Side-chain variants of a minibinder against sporulation protein YqfC

The target is sporulation protein YqfC from Bacillota: MKKKPKEALAKGLSLPRDVVFGDFIITLTGNEQVMIENYKGILSYEENQIVVQGNHVVLRIVGTNLVIQYYSMEIMKVTGEITRLEYA

The starting minibinder is: QKIPRFFFSGDAKSGRAYLRLLLLNPRNFLRAGGLDADSVTDEDIAALRKAVKGKSDEEAAEIFIAFVRRFAKDLSPELEAELEAFREAFKAQ

The predicted pose of the binder on its target:
């Protein structure tokens, strides 16, 4: 697992725990974008709700005009007007 | 395992979500499942999207299954079981 070199060390907190434990890493940018790492599946994809399965928890993304912009095996980017993130 | 198994909860809502993920990026969908994403052409993707447009969920599920089977290197018993569970999720509704 490779971290950002100096910036990760300067922040001191972005450990790559996801490599070891497979936890969600959720990065919310403002209220318009969320990146989800280490997802295992998708349970629902609707304009107002996207529900994502992780190893231990389920993430519910609530909003309007929600779109999955792209995804890979372990990373998903969702955009839209995000009003709530919750574990279920 | 290195390639995540398809996680499918067995209900129609999850099934519709997987249909949308396939349509969004068919190559990534196949790659995430350990299937032959590299053999997929842009024409195959265009045909897939055209075929599912306006279809019921049950009809789209059959198109989904055919697409996945076409690009599977090996139709393992596990993959067959998952495809059948996917088909059945839409029939019980």
């Amino acid at each position: 697992m490779k971290k950002k070199p100096k910036e990760a060390l300067a922040k001191g907190l972005s450990l790559p725990r996801d490599v070891v434990f497979g936890d969600f890493i959720i990065t919310l940018t403002g209220n318009e974008q969320v990146m989800i790492e280490n997802y295992k599946g998708i349970l629902s994809y609707e304009e107002n709700q996207i529900v994502v399965q992780g190893n231990h928890v389920v993430l519910r993304i609530v909003g309007t005009n929600l779109v999955i912009q792209y995804y890979s095996m372990e990373i998903m980017k969702v955009t839209g007007e995000i009003t709530r993130l919750e574990y279920a | 395992q290195k390639i995540p198994r398809f996680f499918f909860s067995g209900d129609a809502k999850s099934g519709r979500a997987y249909l949308r993920l396939l349509l969004l990026n068919p190559r990534n969908f196949l790659r995430a499942g350990g299937l032959d994403a590299d053999s997929v052409t842009d024409e195959d993707i265009a045909a897939l999207r055209k075929a599912v447009k306006g279809k019921s969920d049950e009809e789209a599920a059959e198109i989904f299954i055919a697409f996945v089977r076409r690009f599977a290197k090996d139709l393992s018993p596990e993959l067959e079981a998952e495809l059948e569970a996917f088909r059945e999720a839409f029939k019980a509704q």

All structures and binding changes described here are computed predictions, not laboratory measurements.

1. The K2Q+L24F variant is compared with the starting design, and the predicted verdict is strongly beneficial. In binder helix 1, L24 lies against target I68 and Y71, whereas F24 rests on target V67. Binder A17 also gains contact with target Y45. Loop position 2 has no steady contact with either side chain, so the broader nonpolar face of phenylalanine is the likelier cause, although neither mutation is tested alone. This variant becomes the reference, the best design so far and the one to which new mutations are applied.

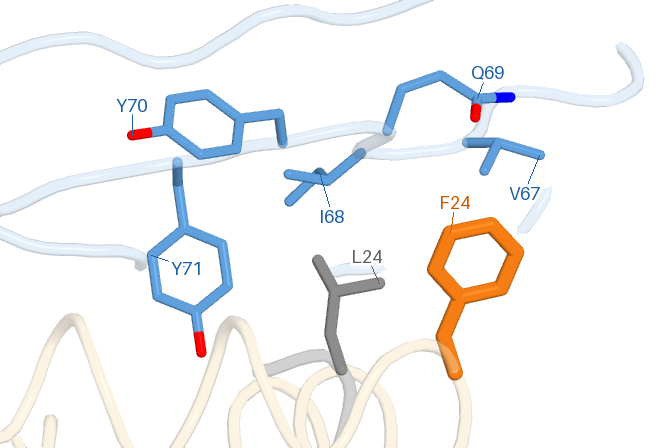
L24F, with the old side chain in gray, the new one in orange, and target V67, I68, Q69, Y70 and Y71 in blue. Each close-up shows one of several predicted models, with close polar atoms joined by dashes; only those that persist from model to model count as bonds in the text.

2. With A60K, the predicted interaction is reinforced. Position 60 lies in binder helix 4, where neither alanine nor the longer, positively charged lysine keeps any contact with the target. The contacts do not explain the gain. K60 is carried into the new reference.

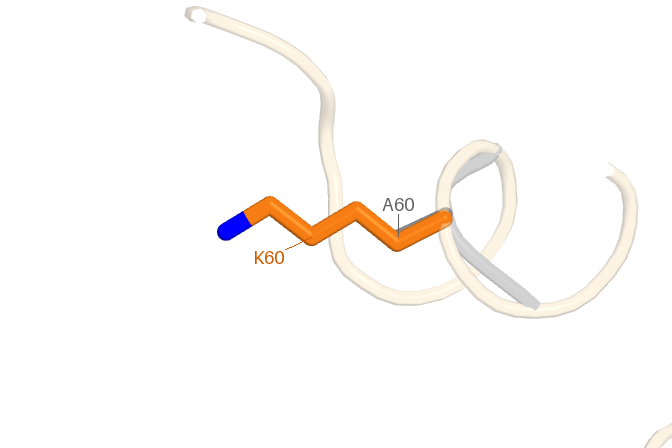
A60K, with the old binder laid onto the new pose and no target residue near enough to draw.

3. R5M: modelled binding holds steady against the reference. Neither the charged arginine nor the nonpolar methionine engages the target from this binder loop. The pose nevertheless shifts: binder F7 comes against target K40, while binder F8 leaves target K40, G41 and L43. This suggests that the loop has more than one comparable way to lie. R5M is not retained.

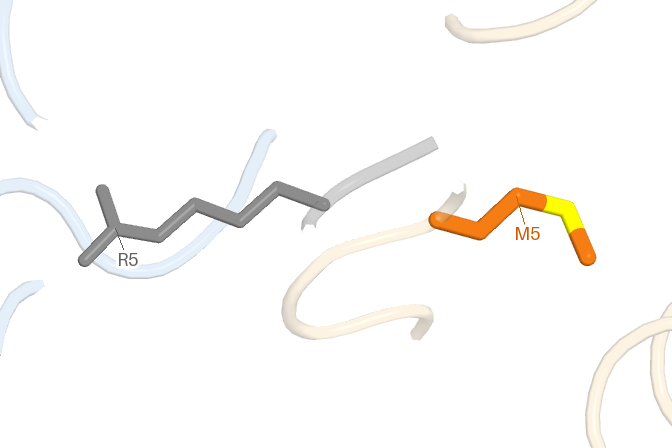
R5M, with the old binder overlaid on the new pose and no target residue within drawing range.

4. For F24Y+F29I, the computed verdict is severely detrimental. In the reference, binder F24 meets target V67, and F29 in helix 2 only grazes target Y71. The variant cannot be placed reliably on the target. A hydroxyl beside the nonpolar valine may be costly, or the branched isoleucine may disturb helix 2, but the two effects cannot be separated. Both phenylalanines stay.

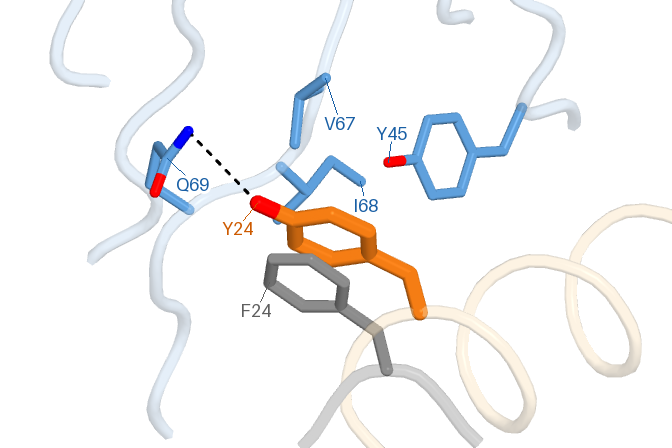
F24Y beside target Y45, V67, I68 and Q69.

5. Owing to A17E+A32W, the modelled interaction is greatly undermined. Binder A17 in helix 1 fits against target S44 and Y45, and binder A32 in helix 2 against target Y71 and S72. A methyl group lets a helix approach closely, so a charged glutamate or a bulky indole could crowd its site. No dependable pose emerges to show which matters more, and the reference stands.

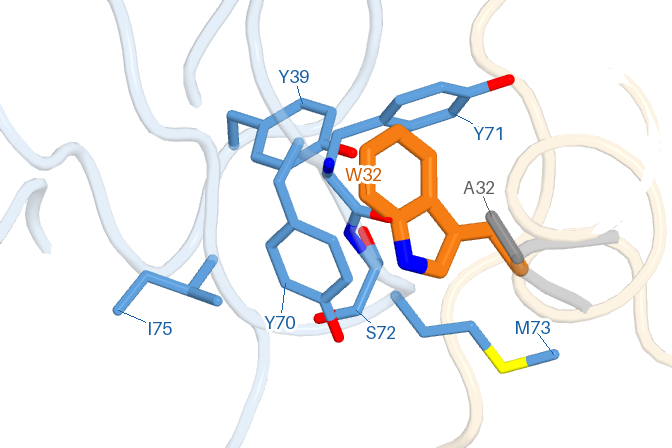
A32W, with the variant laid onto the earlier pose, near target Y39, Y70, Y71, S72, M73 and I75.

6. S14F+R20F: predicted binding deteriorates sharply from the reference. Both positions are in binder helix 1. S14 hydrogen-bonds to the backbone of target I42, and it both touches target L43 and shares a main-chain hydrogen bond with it. R20 lies along target Y45 and bonds to its backbone. Phenylalanine can supply neither side-chain hydrogen bond, which plausibly explains why the variant finds no convincing pose. Neither mutation is kept.

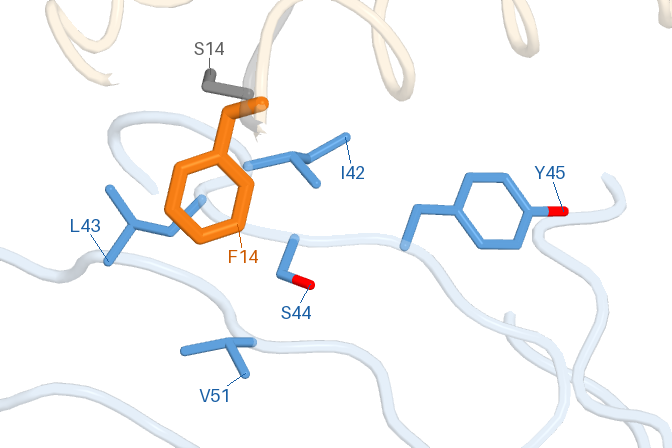
S14F, with the variant placed on the earlier pose, among target I42, L43, S44, Y45 and V51.

7. The I3P+A32G variant is predicted to be highly detrimental. Binder I3, in the N-terminal loop, only brushes target M73, while binder A32 sits against target Y71 and S72. Proline restricts the loop backbone, and glycine removes a contacting methyl group and tends to loosen a helix. Either could contribute, and the variant's position on the target is uncertain. The reference is unchanged.

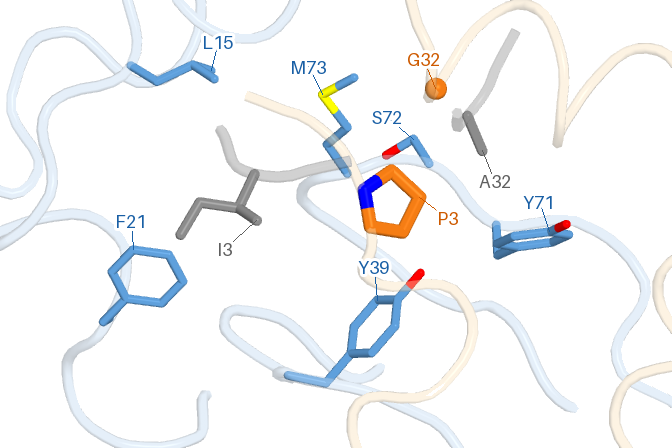
I3P+A32G, with the variant laid onto the earlier pose, alongside target L15, F21, Y39, Y71, S72 and M73.

8. With I3P+R5K, the computed interaction is essentially undisturbed. Binder P3 gives up the faint contact with target M73, and position 5 remains positively charged and without a steady partner. Since proline is tolerated here, A32G is the more probable source of the loss in variant 7. Neither loop mutation is carried forward.

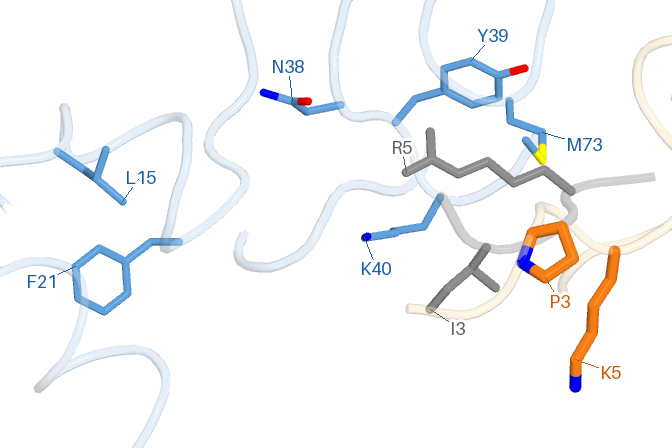
I3P+R5K, shown with target L15, F21, N38, Y39, K40 and M73.

9. Q1M+P4V: expected binding falls below that of the reference. Binder position 1 has no lasting target contact before or after, and V4 loses the marginal touch that P4 makes on target M73. Such small contact changes explain little, although removing proline may leave the loop less ordered. The variant is set aside.

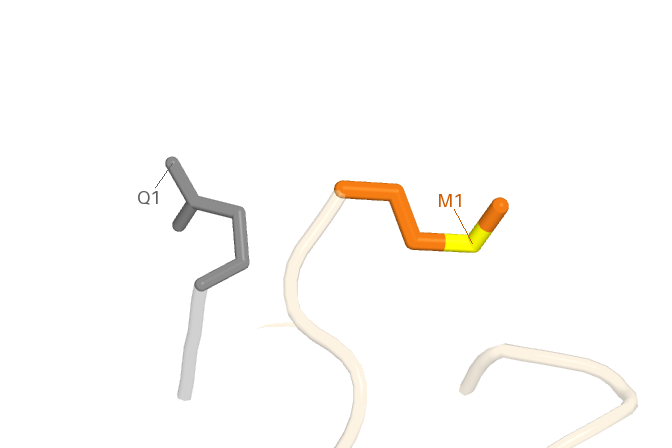
Q1M, with the old binder laid onto the new pose and no target residue close enough to show.

10. For Q2K+N28Q, the predicted verdict is detrimental. N28 in binder helix 2 contacts target Y70 and Y71 and hydrogen-bonds to the Y71 backbone. Glutamine, one methylene longer, keeps both interactions with Y71 but loses Y70. Meanwhile, binder K2 makes fuller contact with target M73, and binder A17 gains target I42. A poorer fit of the longer amide may outweigh these additions, although the lysine could also contribute. The reference stays.

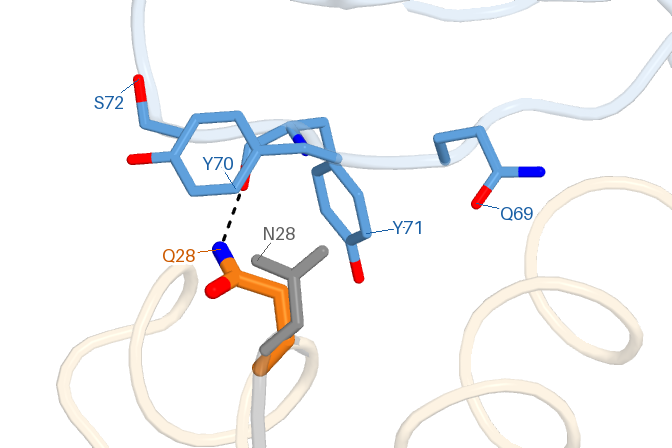
N28Q against target Q69, Y70, Y71 and S72.

11. Owing to N28Q+A32G, the modelled interaction is badly undermined. Binder Q28 now touches only target Y70, without the hydrogen bond to Y71. Binder G32 trades alanine's packing against target Y71 and S72 for a main-chain hydrogen bond with M73, and binder F29 settles against target Y71. These new contacts apparently cannot replace the original fit of helix 2. Both mutations are dropped.

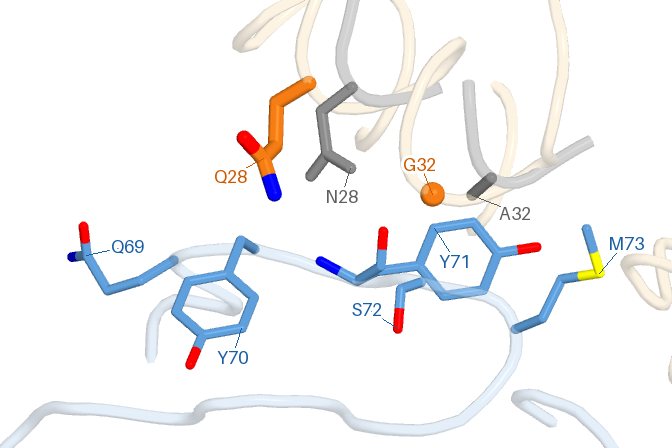
N28Q+A32G along target Q69, Y70, Y71, S72 and M73.

12. G15A+L30A: predicted binding improves over the reference. Neither position 15 in binder helix 1 nor position 30 in helix 2 holds a target contact, before or after, so any explanation is indirect. Alanine favors a helix more than glycine does and may steady the turn beside binder S14, but trimming L30 could matter as well. Both mutations enter the new reference.

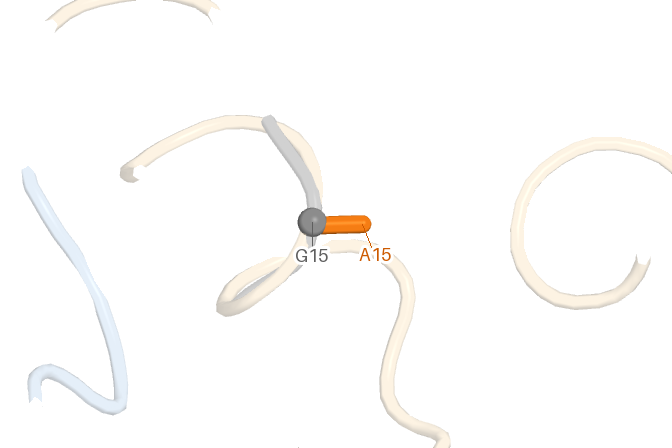
G15A, with no target residue near enough to be drawn.

13. The K13R+A32G variant is computed to be strongly detrimental. K13 in binder helix 1 only skims target L43 and S44, while binder A32 rests on target Y71. The variant has no well-defined placement. Arginine preserves the charge at a peripheral site, whereas A32G has now accompanied large losses with three different partners. That points to the glycine without isolating it. The reference is retained.

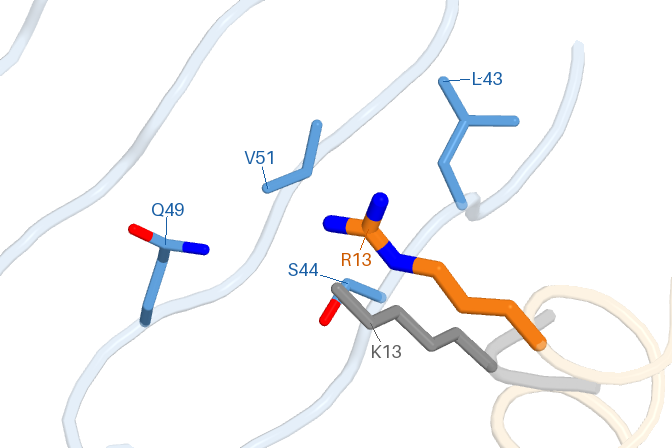
K13R near target L43, S44, Q49 and V51.

14. With A17T, the predicted interaction is greatly weakened. Threonine keeps alanine's contacts with target I42 and Y45 and even adds a hydrogen bond to the Y45 backbone. One helical turn away, however, binder S14 loses its hydrogen bonds to target I42 and L43 and its packing against L43. The branched side chain probably keeps helix 1 from seating closely, so a local gain costs a neighbor its hold. A17 stays.

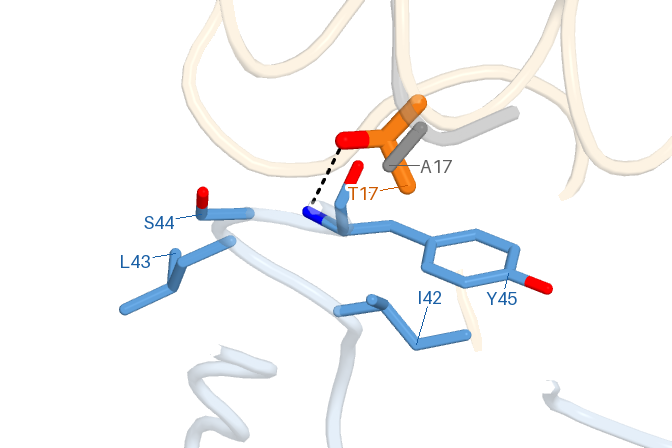
A17T facing target I42, L43, S44 and Y45.

15. K13S: modelled binding stays level with the reference. The binder's lysine makes only glancing contact with target L43 and S44, while serine forms a hydrogen bond to the L43 backbone. The bond brings no evident benefit, perhaps because it merely replaces one to water at the rim of the interface. K13S is not adopted.

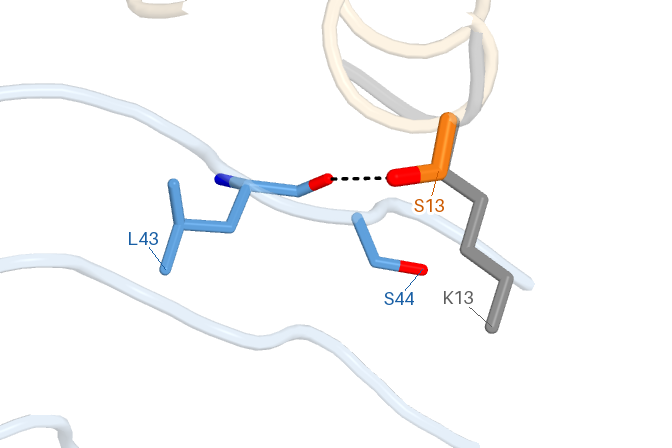
K13S beside target L43 and S44.

16. For N28V+F29L, the computed verdict is severely detrimental. Binder V28 still meets target Y70 and Y71, but it has no amide to bond to the Y71 backbone. Binder L29 grazes Y71 just as F29 does. Elsewhere, binder A17 gains contact with target S44, and binder N25 bonds to the backbone of target I68. The lost hydrogen bond and valine's poor fit to a helix are plausible causes, though F29L may share in the effect. The reference stands.

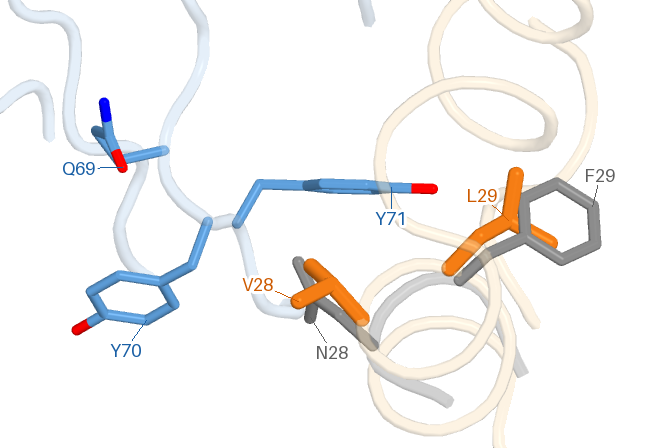
N28V+F29L next to target Q69, Y70 and Y71.

17. Owing to N28Y, the expected interaction is heavily undermined. Like asparagine, the binder's new tyrosine contacts target Y70 and Y71 and hydrogen-bonds to the Y71 backbone, so the contacts alone do not account for the loss. The much larger ring may reach the same partners only with a less favorable placement of helix 2. N28 is kept.

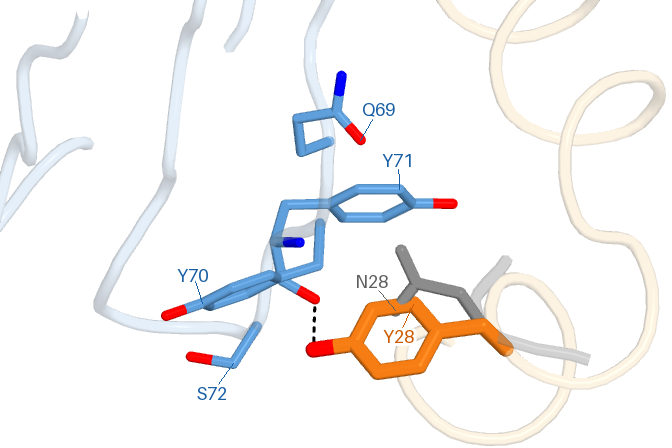
N28Y with target Q69, Y70, Y71 and S72.

18. R20F: predicted binding drops far below that of the reference. Binder F20 still lies against target Y45, but the hydrogen bond to that residue's backbone is gone, along with the positive charge. Aromatic packing appears to be no substitute for arginine's long reach and polar tip. This mutation alone could account for the loss in variant 6, which leaves the effect of S14F unresolved. R20 is retained.

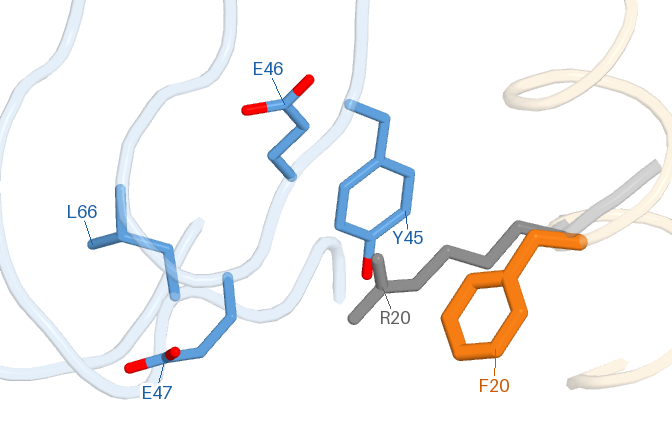
R20F near target Y45, E46, E47 and L66.

The best design overall is variant 12, which carries K2Q+G15A+L24F+L30A+A60K. It has a confidently modelled interface and is predicted to bind far better than the start.

Its sequence is: QQIPRFFFSGDAKSARAYLRLLLFNPRNFARAGGLDADSVTDEDIAALRKAVKGKSDEEKAEIFIAFVRRFAKDLSPELEAELEAFREAFKAQ

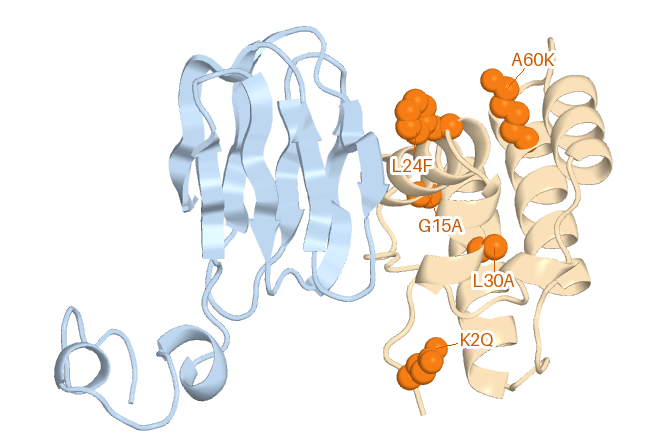
The whole final complex, with the target in pale blue, the binder in pale orange and the side chains that differ from the start as orange spheres.

The predictions favor a binder that lays two helices against the YqfC strand segments I42 to Y45 and V67 to Y71, combining hydrogen bonds to the target backbone with close nonpolar packing. On the first segment, binder S14 bonds to target I42 and L43, binder Y18 to target I42, and binder R20 to target Y45. Position 20 is best served by a long hydrogen-bond donor, and position 17 by a side chain as small as alanine, which appears to let S14 reach the strand. Binder L21 bridges the segments through target Y45, I68 and Y71, and binder F24 offers a nonpolar ring to target V67 and Q69. The case for Y18 and L21 rests on modelled contacts alone, and that for S14 and F24 on contacts and paired mutations.

In binder helix 2, the predictions favor the short amide of N28 against target Y70 and Y71, and the methyl group of A32 against Y71. Away from the interface, they favor K60 and the pair A15 and A30, while the mutations tried at binder positions 3 and 5, and serine at 13, offer no gain. The clearest things to avoid are threonine at 17, phenylalanine at 20 and tyrosine at 28. Paired mutations also argue against glutamate at 17, tyrosine at 24, glutamine or valine at 28, and glycine or tryptophan at 32. Against this target, preserving the close fit and the existing backbone hydrogen bonds is predicted to matter more than adding contacts.